Student: The target is an archaeal Roadblock/LAMTOR2 domain-containing protein.

Target sequence: MEDDMMEGKLTLRDMLKKVLMDLNATGEVYASAIVSRNGLLMACEMPSDIDSRTFAAMTATMVGAAETAFSELKKGVAERVIVEGREAKIIAMGAGKKALLVTMSDPRANLGLILLEMEKASEKIRKLLGR

Starting binder: SDEGIFKYLKHLQGMAQNIKDGIDEADDEEKQNMIAVGEVLQKVLAMMEKYLNLNDKNKKLLKKIQKLIKKLLKKLYS

The predicted pose of the binder on its target:
């Protein structure tokens, strides 16, 4: 409890970073981030050549567009956004009411395993953020 | 649809408003995040302005958001 009593040294950002490190350790994604729905980066685990702040902002605009589309079509809530290109997959999903979890992976990575691991990570993030 | 574009612009406006609400208390790391958001918003709005047929309501809202972002970025760069 001494370390827990010193929660200021184990910041929320550090705990979120550990979730991302564990997600990346599964070997299916090489970049991951937790992003506010307003586009602010909350935590990331990614190669230094990726501009994480720009990636976070773009993710928020992309998810916002997808959620608007589902609302306009009266198809409920968009559960995830999947973008597949020749050089990468980008997958975003909600992590509680105020945050998004986003990953980037090789285009040939196993989508089913990525989605499973992202759902596990998203639940951990939701609990850490308090919803 | 015009209403879909409006809702999306309101989302982008919310992102810009979030910067405005926090800018005076932001530390250097937070300001770098805010700059990235502002710059992405400028690019998205420019693309929307160039490629979409915007009705008068949406064009007015888009310009309002662009003005806000420009002001915020000037403050963040200073």

Tutor: None of these binders has been made or assayed, so every structure and binding effect here is a prediction.

Student: What do the binder swaps p.Tyr51His and p.Leu72Asn do?

Tutor: They are predicted to be neutral. Neither position 51 in helix 2 nor position 72 in helix 3 keeps a steady hold on the target, before or after, which probably explains it. The starting binder remains the parent, the best design so far, on which each mutant is built and against which it is judged.

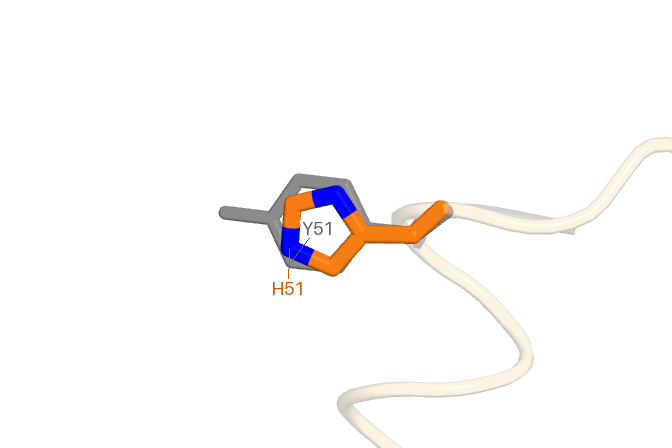
Binder swap p.Tyr51His, with the old side chain gray and the new one orange; target residues, blue in close-ups, are too distant to appear here. These views use one predicted model apiece and draw its polar contacts as dashes; the discussion ignores those that don't recur across predictions.

Student: What about p.Val37Thr with p.Val40Ile?

Tutor: That is a predicted loss. In the parent's helix 2, Val37 rests on target Gly39 and Ala57, and Val40 on target Ala57 and Met58. The mutant cannot be placed reliably. A hydroxyl or extra bulk may suit this nonpolar patch poorly, but neither swap can be singled out.

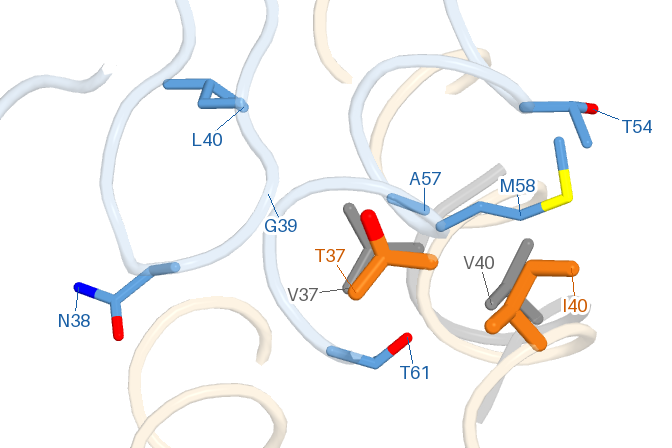
Swaps p.Val37Thr and p.Val40Ile, with target Gly39, Ala57, Met58 and their neighbours.

Student: And p.Gln32Tyr with p.Ala36Gln?

Tutor: By the model, this mutant is less likely to bind. Binder Gln32 and Ala36 both lie against target Arg53. Their larger replacements might crowd it, although the mutant's position is too uncertain to tell.

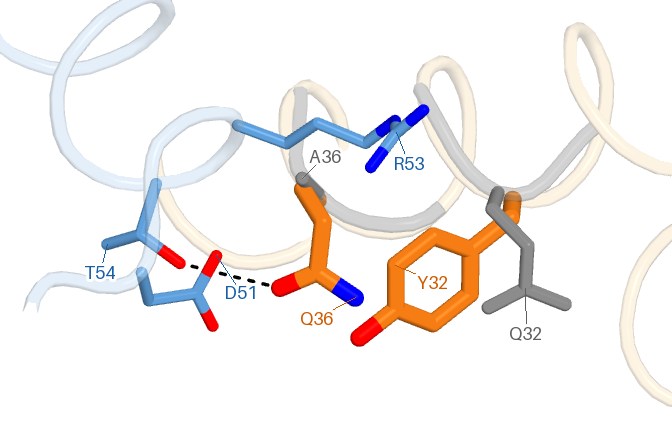
Swaps p.Gln32Tyr and p.Ala36Gln, with target Asp51, Arg53 and Thr54.

Student: In helix 1, how do p.Tyr8His and p.Leu12Gly fare?

Tutor: They are predicted to be strongly deleterious. Binder Tyr8 hydrogen-bonds to the backbone of target Thr61 and covers Gly64 and Ala65, while binder Leu12 leans on that same threonine. No dependable complex emerges for the mutant. Histidine has a shorter reach, and glycine removes a side chain and tends to loosen helices, so either could contribute.

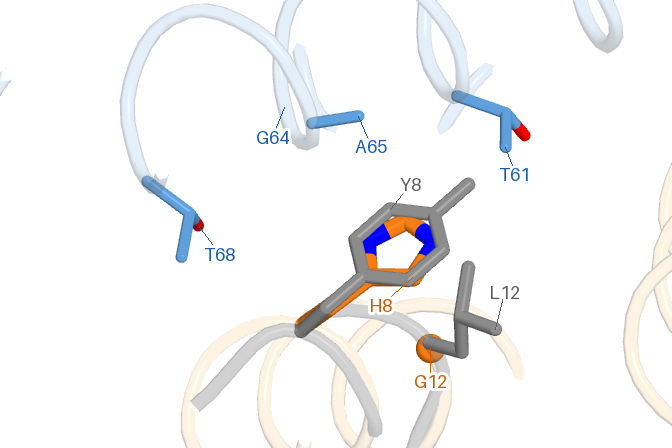
Swaps p.Tyr8His and p.Leu12Gly, with target Thr61, Gly64, Ala65 and Thr68.

Student: What happens with p.Asn33Ser?

Tutor: It gives a predicted gain and becomes the parent. Binder Asn33, in helix 2, touches and hydrogen-bonds to target Arg53. Serine bonds instead to the backbone of target Leu41, in a loop. Its short side chain seems to put a hydroxyl at a comfortable distance from that backbone.

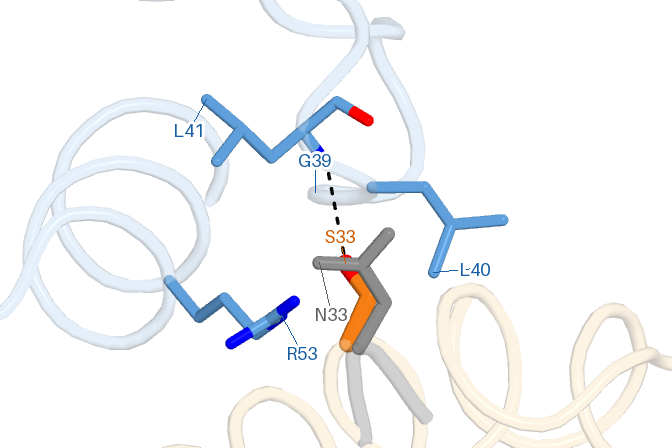
Swap p.Asn33Ser, with target Gly39, Leu40, Leu41 and Arg53.

Student: And p.His11Phe?

Tutor: This is predicted to be beneficial, and it is carried forward. Both rings sit over target Gly64, so the partner is unchanged. Glycine leaves a flat, open spot on the target helix, which a larger, less polar ring plausibly covers better.

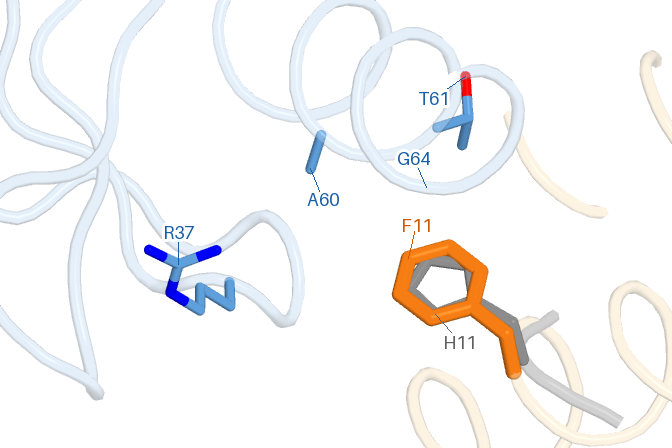
Swap p.His11Phe, with target Arg37, Ala60, Thr61 and Gly64.

Student: What does p.Ser33Trp do?

Tutor: It brings a large predicted loss, so serine stays. Tryptophan lacks the hydroxyl that reaches the backbone of target Leu41, and the mutant has no trustworthy placement. Since serine also outperforms asparagine, space here is probably tight.

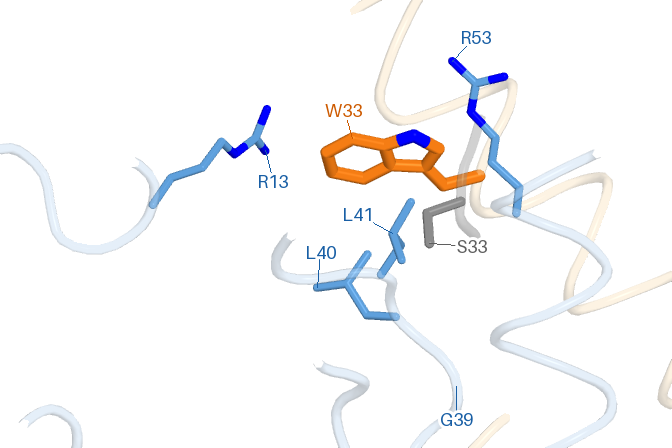
Swap p.Ser33Trp, with target Arg13, Gly39, Leu40, Leu41 and Arg53.

Student: How about p.Met15Ser with p.Val44Gln?

Tutor: The model makes this mutant far less likely to bind. Binder Met15 and Val44 converge on target Thr61 from different helices, and the methionine also meets target Asn38. Making both polar may dismantle that hydrophobic cover, though there is no reliable arrangement to inspect.

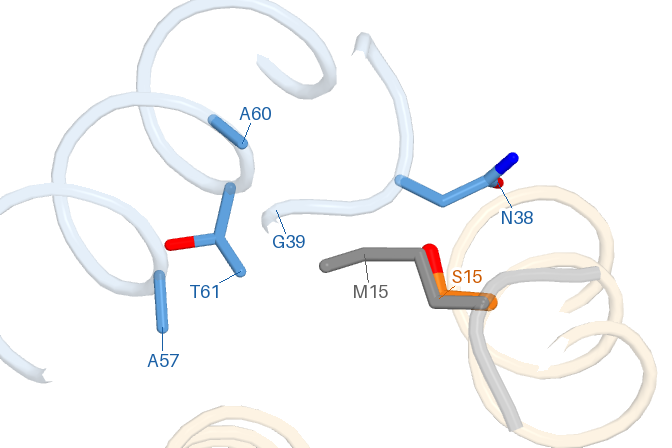
Swap p.Met15Ser, with target Asn38, Thr61 and nearby residues.

Student: And p.Glu30Met with p.Lys43Met?

Tutor: The pair is a predicted gain, and both enter the parent. Binder Glu30 has no lasting partner, whereas Met30 settles against target Leu40, a natural hydrophobic match. Position 43 makes no steady contact either way. The backbone of binder Gly4 also gains a hydrogen bond to target Glu72. Met30 is the tempting explanation, but its effect is not isolated.

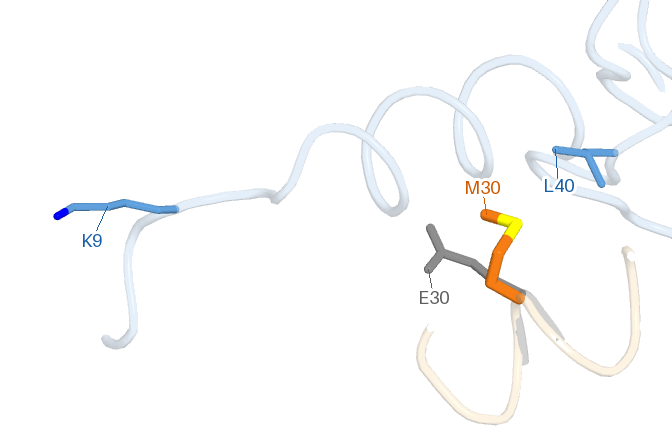
Swap p.Glu30Met, with target Lys9 and Leu40.

Student: What comes of p.Glu29Asp?

Tutor: It is predicted to be neutral, so the parent stands. Binder Glu29 forms a salt bridge with target Arg13, and the shorter aspartate pairs with Arg53 as well. However, binder Glu3 now lies near target Glu72, and repulsion between these acids may cancel any benefit.

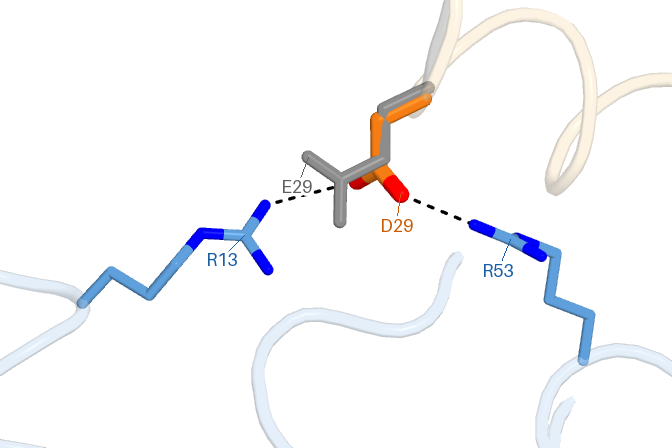
Swap p.Glu29Asp, with target Arg13 and Arg53.

Student: And p.Gly4Asn, early in helix 1?

Tutor: That swap is predicted to be deleterious. Asparagine touches target Glu72, but the hydrogen bonds to that residue from the binder's position 4 backbone and from Ser1 disappear. Glycine probably allows a close approach that the added side chain obstructs.

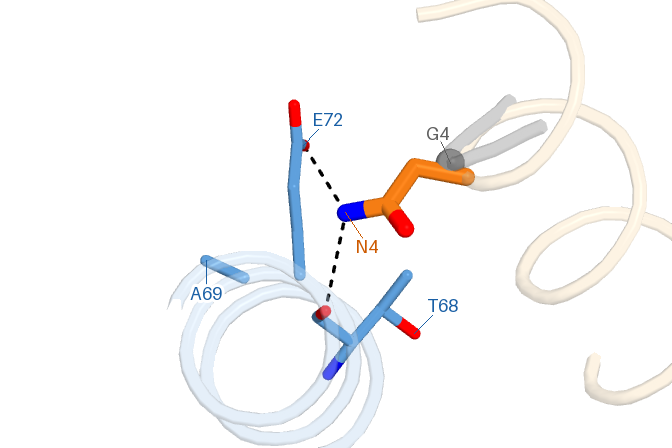
Swap p.Gly4Asn, with target Thr68, Ala69 and Glu72.

Student: What about p.Lys7Ile with p.Phe11Ala?

Tutor: The predicted loss is large. Binder position 7 trades a salt bridge with target Glu72 for contact with Thr68, and alanine at 11 no longer reaches target Gly64. A new contact between binder Val37 and target Leu40 evidently cannot compensate. Losing the charge, the ring or both could be responsible.

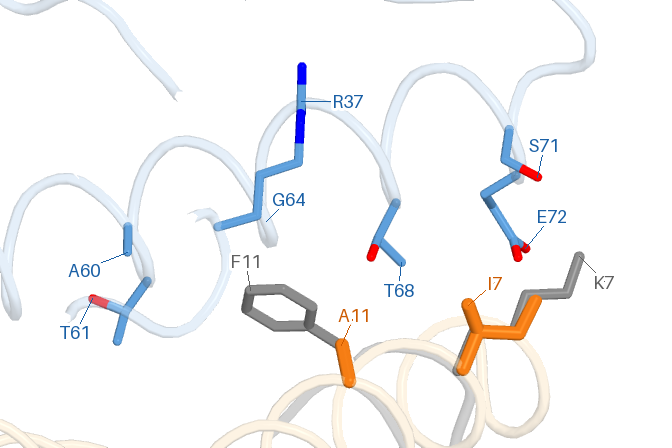
Swaps p.Lys7Ile and p.Phe11Ala, with target Gly64, Thr68, Glu72 and surrounding residues.

Student: How do p.Tyr8Phe and p.Met30Arg turn out?

Tutor: Binding becomes less likely, by the model. Binder Phe8 still covers target Gly64 and Ala65, but lacks tyrosine's hydrogen bond to the Thr61 backbone and its contact with Thr68. Binder Arg30 still meets target Leu40, though it brings charge to a greasy neighbour. Meanwhile, target Thr61 loses binder Met15 and picks up Phe11. Either swap may carry the cost.

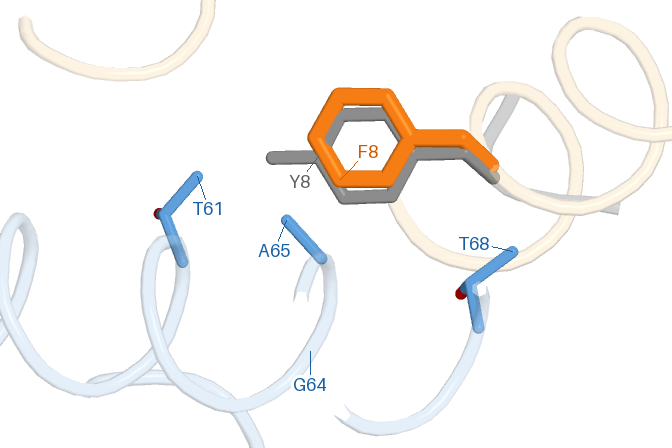
Swap p.Tyr8Phe, with target Thr61, Gly64, Ala65 and Thr68.

Student: And p.Gln32Tyr with p.Val37Leu?

Tutor: Together they are predicted to be deleterious. Binder Tyr32 stays against target Arg53, and Leu37 adds target Leu40 to valine's partners, Gly39 and Ala57. Yet binder Val44 parts from target Thr61. Perhaps extra bulk on one stretch of helix 2 lifts another away.

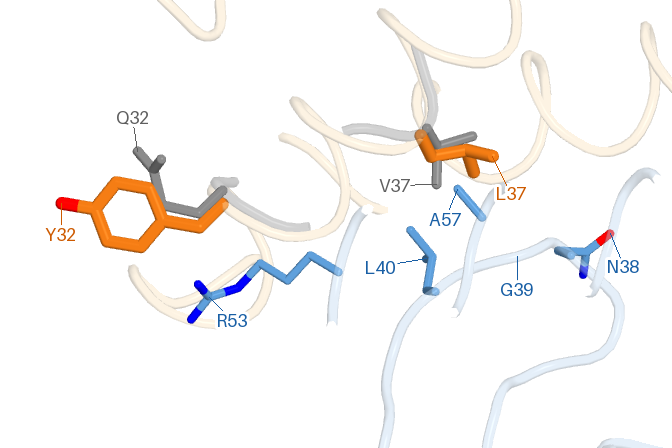
Swaps p.Gln32Tyr and p.Val37Leu, with target Asn38, Gly39, Leu40, Arg53 and Ala57.

Student: What does p.Phe11Thr do?

Tutor: It gives a predicted loss. Where phenylalanine lies on target Gly64, threonine only grazes Gly64 and Thr68. This single swap supports the idea that the spot favors a broad nonpolar ring, consistent with the histidine and alanine results.

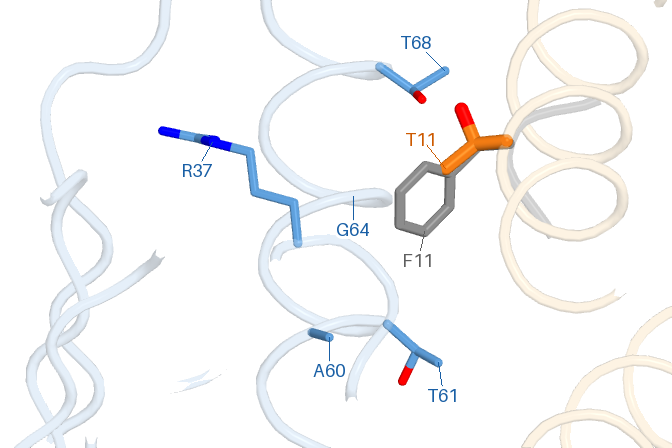
Swap p.Phe11Thr, with target Gly64, Thr68 and neighbouring residues.

Student: And p.Ala36Leu?

Tutor: That one is predicted to be severely deleterious. Binder Ala36 tucks its methyl group against target Arg53, and with leucine no convincing complex is found. The gap is probably too narrow, which would also fit the earlier mutant carrying glutamine here.

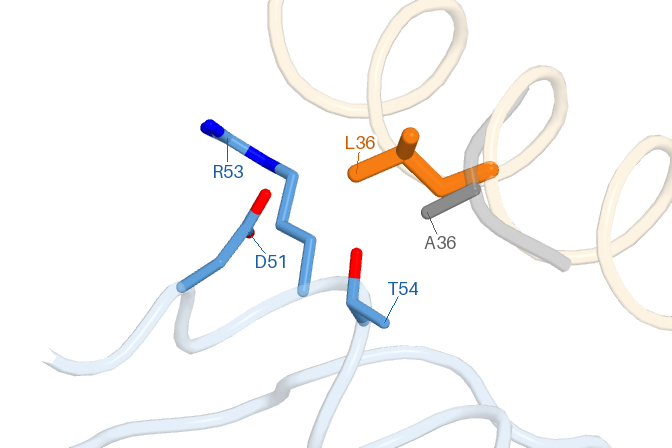
Swap p.Ala36Leu, with target Asp51, Arg53 and Thr54.

Student: What about p.Glu3Gln with p.Glu29Asp?

Tutor: By the model, this mutant is more likely to bind, and it becomes the parent. Binder Asp29 again bridges target Arg13 and Arg53, and binder Val37 gains target Leu40. Binder Gln3 only brushes target Glu72, as glutamate does, but carries no charge. Since p.Glu29Asp alone is neutral, p.Glu3Gln appears to tip the balance, perhaps by relieving repulsion. Whether it helps alone is unknown.

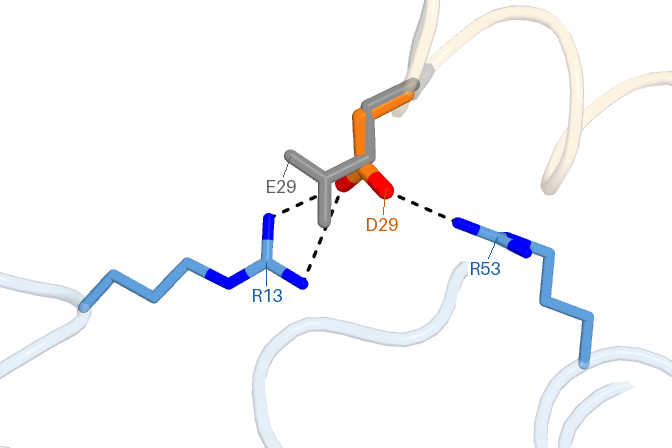
Swap p.Glu29Asp, shown beside target Arg13 and Arg53.

Student: How do p.Phe11Pro and p.Val40Leu fare?

Tutor: They produce a large predicted loss. Proline removes the ring over target Gly64 and may kink helix 1, while leucine may overfill valine's place against target Ala57 and Met58. Both ideas are inferences, as the mutant's placement is unresolved.

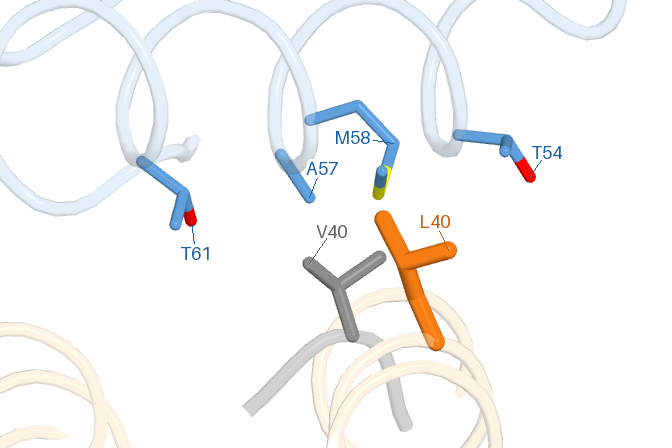
Swap p.Val40Leu, with target Thr54, Ala57, Met58 and Thr61.

Student: And p.Met15Leu with p.Leu41Val?

Tutor: The pair is predicted to be deleterious. Binder Leu15 keeps target Asn38 but loses Thr61, and shortening binder Leu41 ends its faint contact with that threonine. Binder Val44 lets go of it too, although Phe11 gains it. Thinner cover around target Thr61 is a plausible cause.

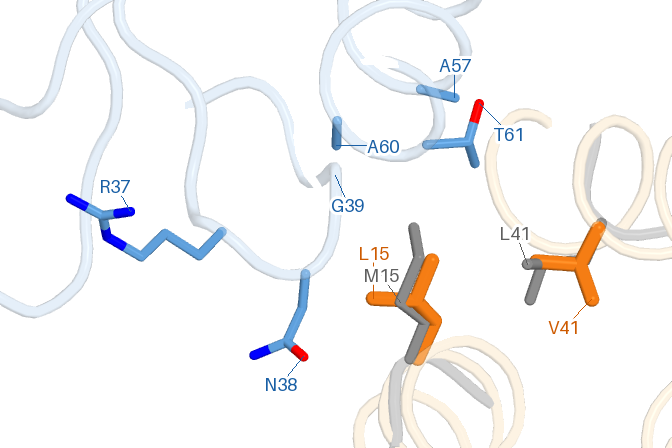
Swaps p.Met15Leu and p.Leu41Val, with target Asn38, Thr61 and the residues around them.

Student: Which design is best overall?

Tutor: The one carrying p.Glu3Gln, p.His11Phe, p.Glu29Asp, p.Glu30Met, p.Asn33Ser and p.Lys43Met. It shows a large predicted gain over the start, with a confidently modelled interface.

Final binder: SDQGIFKYLKFLQGMAQNIKDGIDEADDDMKQSMIAVGEVLQMVLAMMEKYLNLNDKNKKLLKKIQKLIKKLLKKLYS

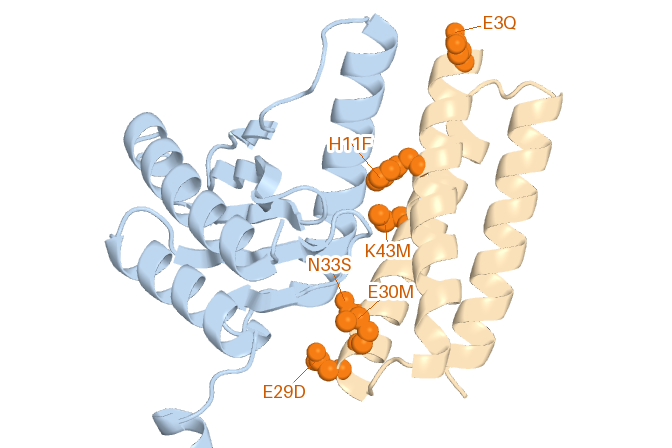
The final complex, with the target pale blue, the binder pale orange and side chains that differ from the start as orange spheres.

Student: So what does this target want from a binder?

Tutor: On helix 1, the predictions favor aromatic rings over target Gly64: Phe11, and Tyr8 with its hydrogen bond to the target's Thr61 backbone. They favor nonpolar Met15 and Val44 around that threonine, and compact valines at 37 and 40 against target Ala57. Along the target loop, they favor a small Ser33 bonding to the Leu41 backbone, and possibly Met30 beside Leu40. At the edges, they favor an acid at 29 facing target Arg13 and Arg53, and Ser1, Gly4 and an uncharged position 3 near target Glu72.

They disfavor bulk at binder positions 33 and 36, asparagine at 4 and small residues at 11. Less certainly, because those swaps come in pairs, they also argue against enlarging the valines at 37 and 40 or making the cover around target Thr61 polar.